Researcher: The target is a DUF1499 domain-containing protein from Microbacterium, possibly a single domain of it: MSSEARQSAEVPGSPQDVAAKVEQALLAEKCTITQRFPEALAVNFTTRKTMLSWELEGQIVVSPGAAGSRIDLVLNTHHNRPVALMDGAKNAKSAKKLMEKITASL

The starting design is a 75-residue minibinder: GKTYLLIDFPYYAFYYDDNRRLFMLDRKKGKIKLIKKNASLKEVKKSLVKFLDKNPDIADELSETDFEALFKALQ

This is the structural model for those sequences.
């Protein structure tokens, strides 16, 4: 059973500028950046733990796109937690909400 | 029989077993509570949705999930 959830968005702006704004949006959402790949405009992060959500493992890659840039977001159940049957559905919702917040902040 | 982890939250987890019992683990109290006996998957879904009605994002996604298909895929 896969826990992986993906979201993508096309946004205006250069990939360099968008990647910087994406990182700021992640920090505003209380995510923790765990690794940066500046040459690839990518970051690994964990989402904020809440009463109804364990921290998730995430990755964002920003690349050139039709509107200027493309943002690709992936969320997974954190490796320190067992995968639950509902994780696919829960993580899909979380990825959609996080992408909406990221794009709104650009 | 097998016990399936349905949902894993920081303070709660929900399990369903081959004897059609739905359990909730309360991690703060360290207790497992039997929520429902002789529960069909439809009744399990309804119970979870009711428990999560204060978190409508997750409850909405849960209400649309096909539990029968998920459990069938485990066989």
């Amino acid at each position: 059973m896969s826990s992986e959830a993906r979201q993508s968005a096309e946004v205006p702006g250069s990939p360099q500028d968008v990647a910087a704004k994406v990182e700021q949006a992640l920090l505003a959402e209380k995510c923790t950046i765990t690794q940066r790949f500046p040459e690839a405009l990518a970051v690994n992060f964990t989402t904020r733990k809440t009463m109804l959500s364990w921290e998730l493992e995430g990755q964002i890659v920003v690349s050139p796109g039709a509107a200027g840039s493309r943002i690709d977001l992936v969320l997974n159940t954190h490796h320190n937690r067992p995968v639950a049957l509902m994780d696919g559905a829960k993580n899909a919702k979380s990825a959609k909400k996080l992408m909406e917040k990221i794009t709104a902040s650009l | 029989g097998k016990t399936y982890l349905l949902i894993d939250f920081p303070y709660y987890a929900f399990y369903y077993d081959d004897n059609r019992r739905l359990f909730m683990l309360d991690r703060k109290k360290g207790k497992i509570k039997l929520i429902k006996k002789n529960a069909s998957l439809k009744e399990v879904k309804k119970s979870l949705v009711k428990f999560l009605d204060k978190n409508p994002d997750i409850a909405d996604e849960l209400s649309e999930t096909d539990f029968e298909a998920l459990f069938k895929a485990l066989q």

Where does it sit?

Modeller: Mainly against two target loops, K49 to W54 and R81 to L85, and the helical stretch from M86 to K97. Every structure and binding outcome here is computed from a model of the interface, not measured.

Researcher: Binder D8 hydrogen-bonds to target W54 and forms a salt bridge with R81, while binder F9 touches L52, W54 and K90. Do D to Y at position 8 and F to A at position 9 tighten or loosen the modelled complex?

Modeller: They loosen it, and no reliable pose emerges. Losing either the salt bridge or the ring's packing could be responsible.

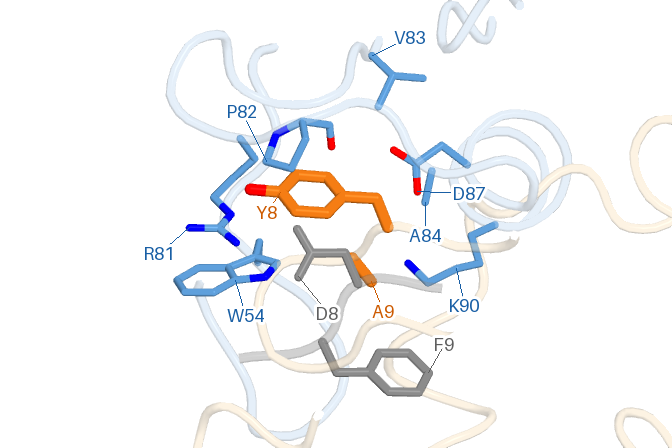
D to Y at position 8 and F to A at position 9, overlaid on the earlier pose near W54, R81 and K90, with old side chains gray, new ones orange and target residues blue. Here and below, any dashes link polar atoms that lie close in one sampled model; only those that persist from model to model count as bonds in the text.

Researcher: Binder R27 lies in a loop near the like-charged target R81. Would R to K at position 27 strengthen the grip?

Modeller: No, the predicted grip is far weaker, with no dependable pose. Both residues are positive, and the contacts don't explain the drop.

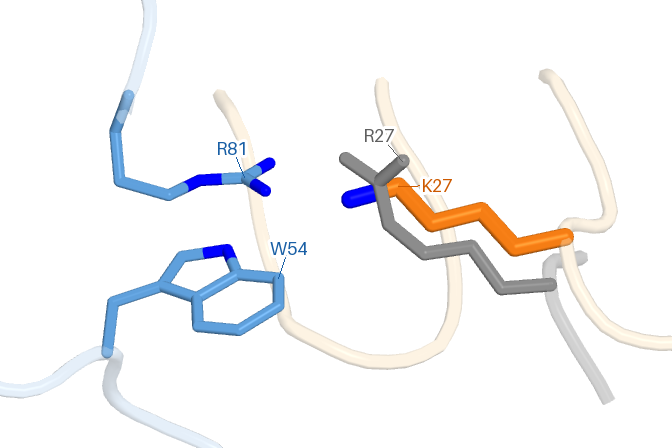
R to K at position 27, with target W54 and R81.

Researcher: Binder F71, in helix 3, rests on target L85. Does F to H at position 71 make a weaker binder?

Modeller: Yes, a weaker one is predicted, its placement uncertain. Polar histidine probably suits the leucine less well.

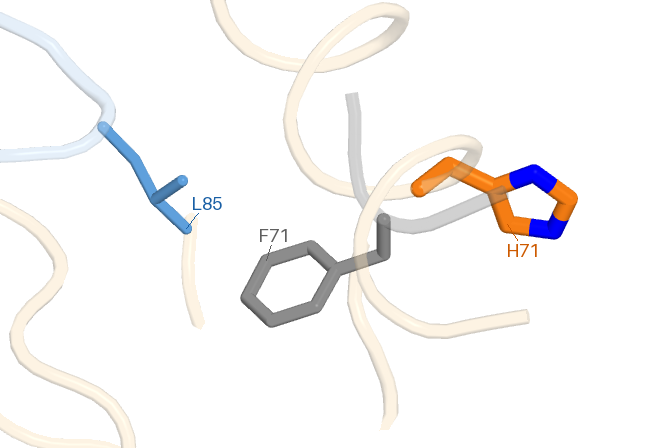
F to H at position 71, overlaid on the earlier pose beside target L85.

Researcher: Does F to W at position 9, where the ring meets target L52 and K90, tighten or loosen the complex?

Modeller: It loosens the modelled complex and leaves the pose unsettled. Tryptophan may be too bulky here.

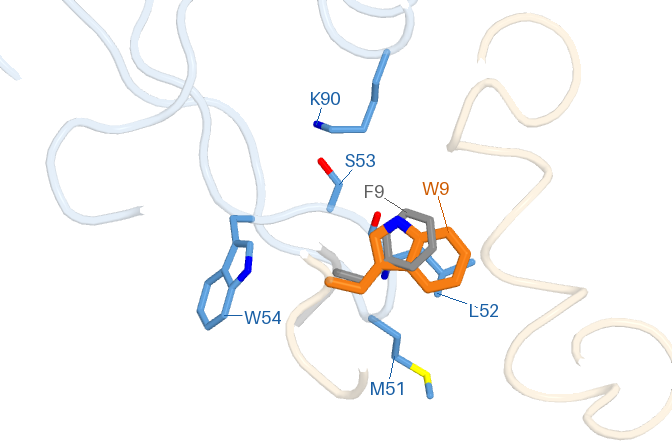
F to W at position 9, with target L52, W54 and K90.

Researcher: Binder loop residue N55 touches target L52. Would N to Y at position 55 strengthen the grip?

Modeller: Yes, predicted binding strengthens, making this variant the current lead. Y55 still touches L52, probably offering it more nonpolar surface. Binder L70 also gains target L85, while binder I7 loses K90.

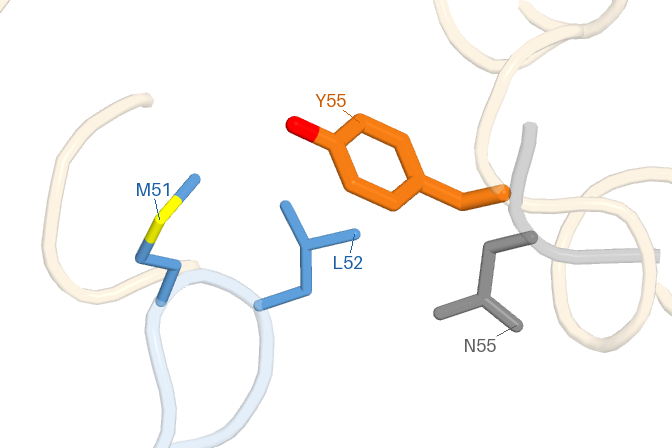
N to Y at position 55, with target M51 and L52.

Researcher: Binder I7 contacts target M86, and F71 contacts L85. Do I to W at position 7 and F to I at position 71 weaken the current lead?

Modeller: Yes, in the prediction. W7 keeps M86, but I71 loses L85, and binder F9 loses K90 and its hydrogen bond to W54. Crowding at 7 or shorter reach at 71 could be the cause.

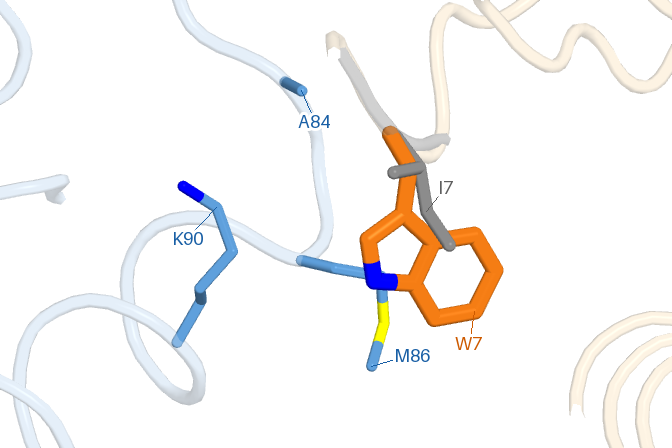
I to W at position 7, with target A84, M86 and K90.

Researcher: Binder E61, in helix 2, lies against target A89 and K93. Does E to L at position 61 tighten or loosen the complex?

Modeller: It greatly tightens the modelled complex and joins Y55 in the current lead. L61 nestles against target M86, A89 and K90. Leucine likely suits this nonpolar patch, which includes lysine's carbon chain, without the cost of burying a charge.

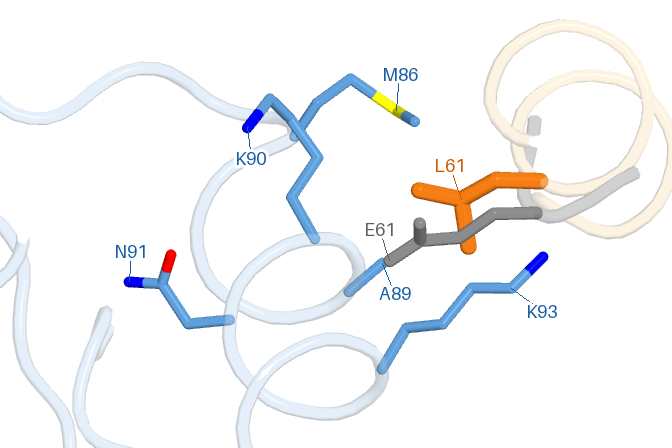
E to L at position 61, with target M86, A89, K90 and K93.

Researcher: Binder T65 touches target M86, while A73 has no lasting contact. Would T to E at position 65 and A to E at position 73 strengthen the grip?

Modeller: No, the predicted grip weakens sharply. E65 loses M86, E73 only grazes target M1, and despite new contacts elsewhere, binder L61 loses M86 and A89. Added charge may displace that nonpolar packing.

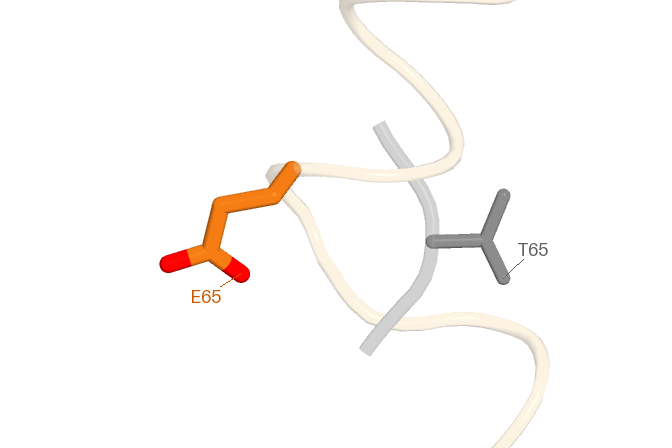
T to E at position 65, with the old binder overlaid on the new pose.

Researcher: Binder S47 is off the interface, while L61 covers target M86, A89 and K90. Do S to Q at position 47 and L to E at position 61 make a weaker binder?

Modeller: Yes, far weaker in the model. Q47 makes no steady contact, and E61 touches only target K93. Given the earlier single swap at 61, losing leucine is the likely cause.

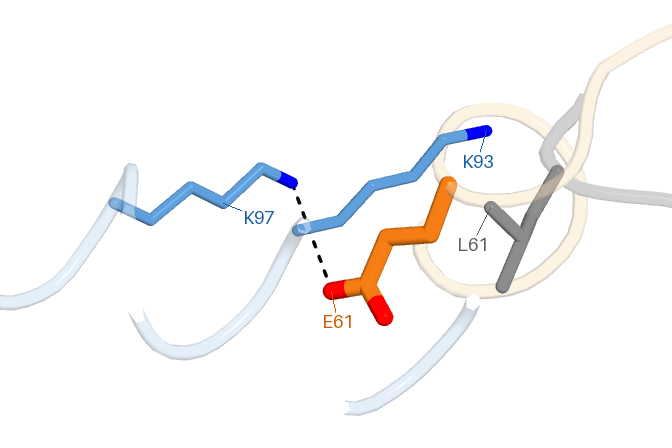
L to E at position 61, with target K93 and K97 and the old binder overlaid on the new pose.

Researcher: Binder L6 forms backbone hydrogen bonds with target L85 and M86, beside L61's patch. Do L to W at position 6 and L to W at position 61 tighten or loosen the complex?

Modeller: They loosen the modelled complex greatly. W6 touches both residues but loses the hydrogen bond to L85, W61 trades target A89 for K93, and binder F71 leaves L85. The large rings may not fit.

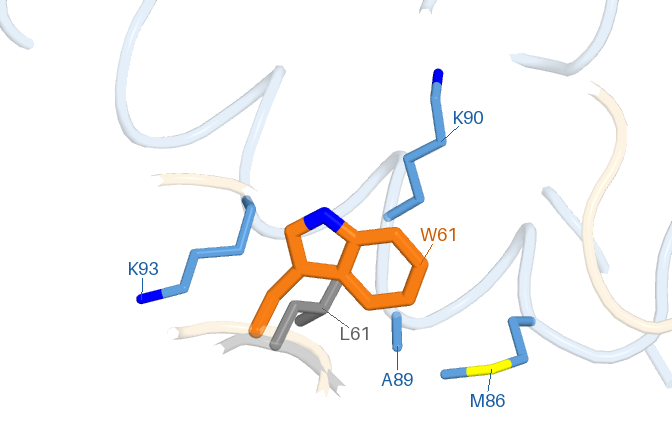
L to W at position 61, with target M86, A89, K90 and K93.

Researcher: Would L to I at position 6, on that same backbone pairing, and V to Q at position 49, off the interface, strengthen the grip?

Modeller: Yes, predicted binding strengthens, and both swaps are kept. I6 preserves the pairing, Q49 has no steady contact, and binder D60 and E64 gain salt bridges to target K93, though D57 loses its bridge to K97. Either swap might subtly reseat the binder.

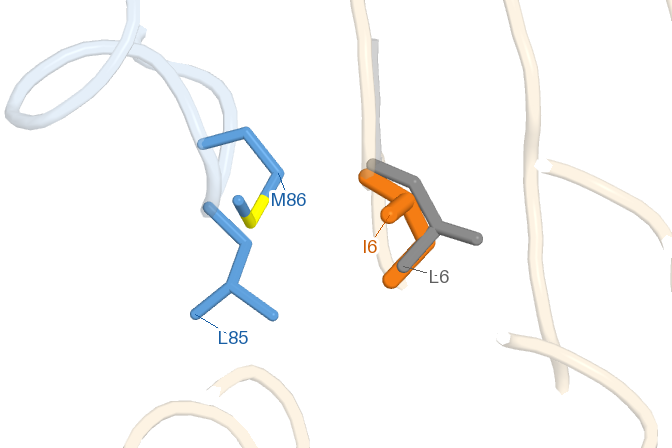
L to I at position 6, with target L85 and M86.

Researcher: Binder I32 and K33, on strand 4, have no stable target contacts. Do I to T at position 32 and K to T at position 33 make a weaker binder?

Modeller: Not weaker; predicted to be stronger, in fact, so both enter the current lead. Neither threonine engages the target, and binder F9 loses K90. Threonine generally suits strands, but the contacts don't explain the gain.

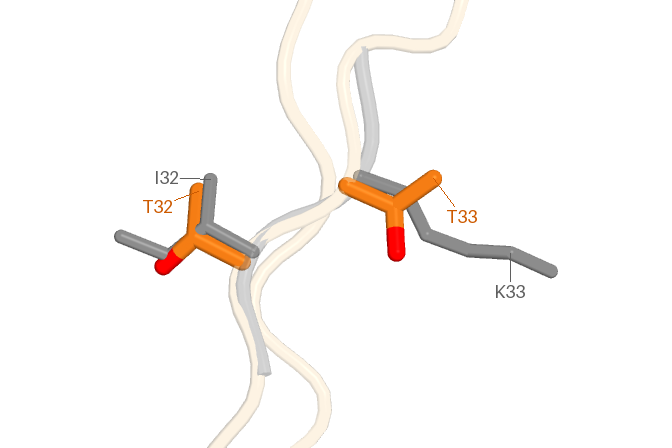
I to T at position 32 and K to T at position 33.

Researcher: Binder D60 pairs with target K93. Does D to R at position 60 tighten or loosen the complex?

Modeller: It loosens the modelled complex. R60 only brushes K93, and replacing attraction with like charges is the likely cost.

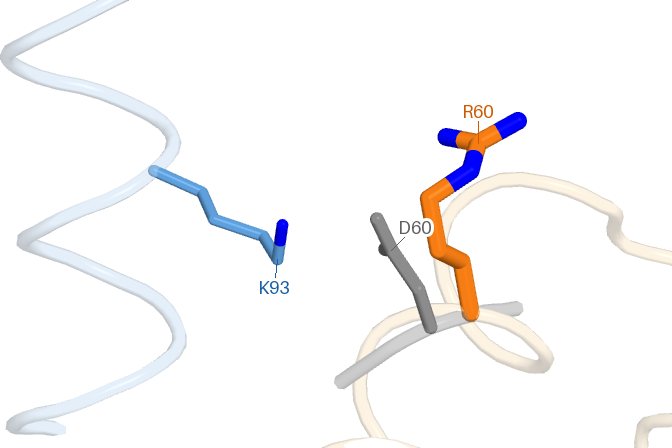
D to R at position 60, with target K93.

Researcher: Binder Y11 rests on target M51, and T65 on M86 and A89. Would Y to D at position 11 and T to A at position 65 strengthen the grip?

Modeller: No, the predicted grip weakens. D11 loses M51 and A65 keeps only M86, so less nonpolar surface is probably covered.

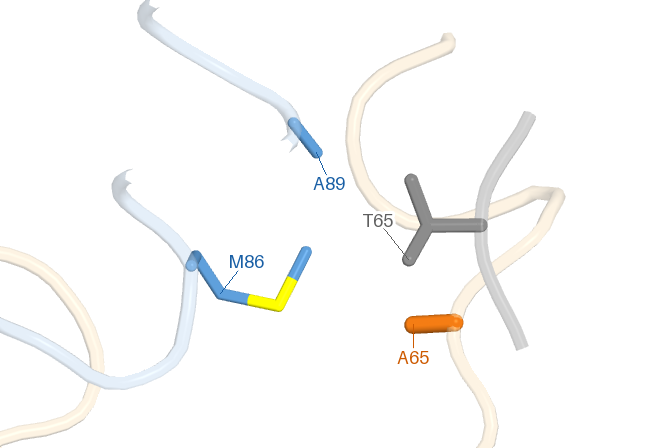
T to A at position 65, with target M86 and A89.

Researcher: Binder F23, on strand 3, has no regular target partner. Does F to Y at position 23 make a weaker binder?

Modeller: Not weaker, just about equivalent in the model, so the current lead stays. Y23 has no partner either, which probably makes its hydroxyl unimportant.

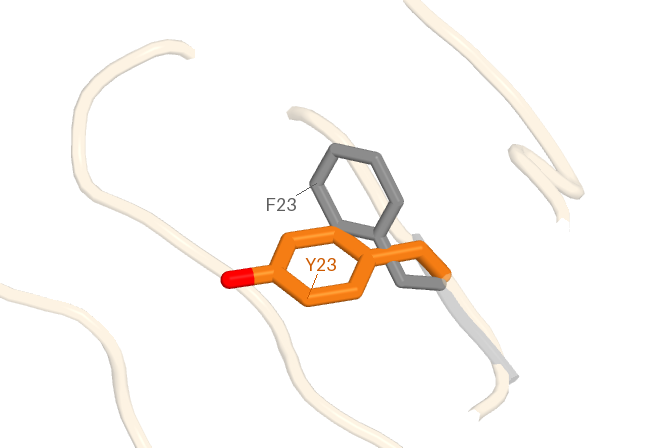
F to Y at position 23.

Researcher: Binder F9 touches target L52, and its backbone hydrogen-bonds to W54. Does F to P at position 9 tighten or loosen the complex?

Modeller: The modelled complex is far looser. P9 scarcely reaches either residue. Proline lacks both an aromatic ring and a backbone NH, and may distort the strand.

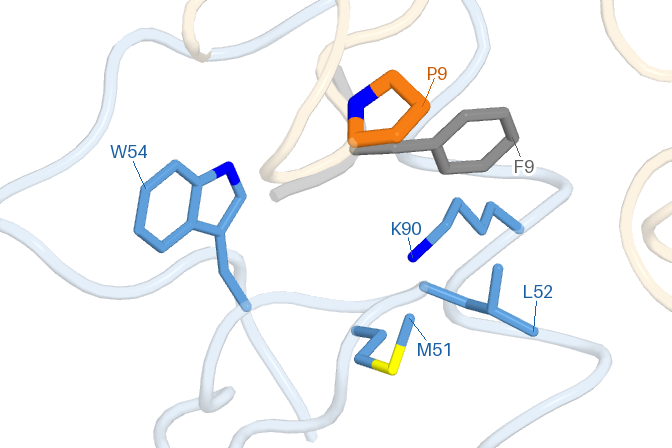
F to P at position 9, with target L52 and W54.

Researcher: Binder D8 holds target W54 and R81, and E64 pairs with K93. Would D to W at position 8 and E to Q at position 64 strengthen the grip?

Modeller: No, predicted binding is much weaker. W8 lies against target W54, R81 and P82, while Q64 loses K93. The added packing apparently cannot replace two salt bridges and a hydrogen bond.

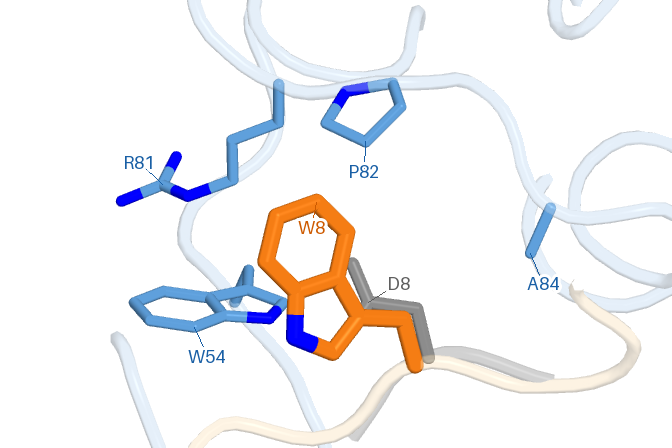
D to W at position 8, with target W54, R81 and P82.

Researcher: Does D to P at position 8, replacing that same partner of W54 and R81, make a weaker binder?

Modeller: Yes, far weaker by prediction, with no trustworthy pose. Losing the carboxylate and constraining the strand could both contribute.

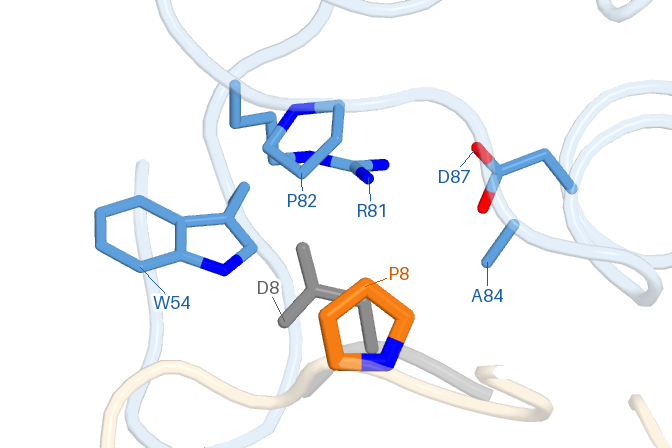
D to P at position 8, with target W54, R81 and P82.

Researcher: Which design comes out best overall?

Modeller: The current lead, with a confidently modelled interface and far better predicted binding than the start: GKTYLIIDFPYYAFYYDDNRRLFMLDRKKGKTTLIKKNASLKEVKKSLQKFLDKYPDIADLLSETDFEALFKALQ

It carries L to I at position 6, I to T at 32, K to T at 33, V to Q at 49, N to Y at 55 and E to L at 61.

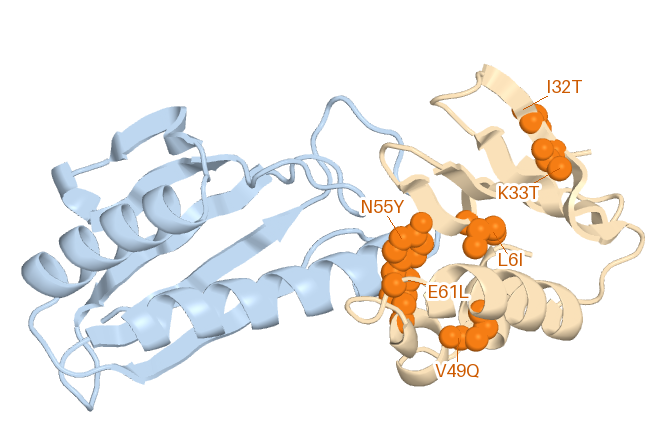
The final complex, with the target pale blue, the binder pale orange and side chains that differ from the start as orange spheres.

Researcher: What does this target want from a binder?

Modeller: The predictions favor a strand whose positions 5 and 6 hydrogen-bond to the backbone of target L85 and M86, followed by aspartate at 8 for target W54 and R81. Binder F9, P10, Y11 and Y55 supply rings to cover the target loop around M51 and L52.

They also favor moderately sized nonpolar side chains around target M86, most clearly leucine at 61, and phenylalanine at 71 against L85. Acids at 60 and 64 complement target K93. Arginine at 27 and the threonine pair at 32 and 33 are preferred for reasons the contacts leave open.

The predictions argue against proline at 8 or 9, tryptophan at 9, glutamate at 61 and arginine at 60. Tryptophan at 6, 7, 8 or 61 and acids at 11 or 65 also look unfavorable, though each appears only alongside another swap.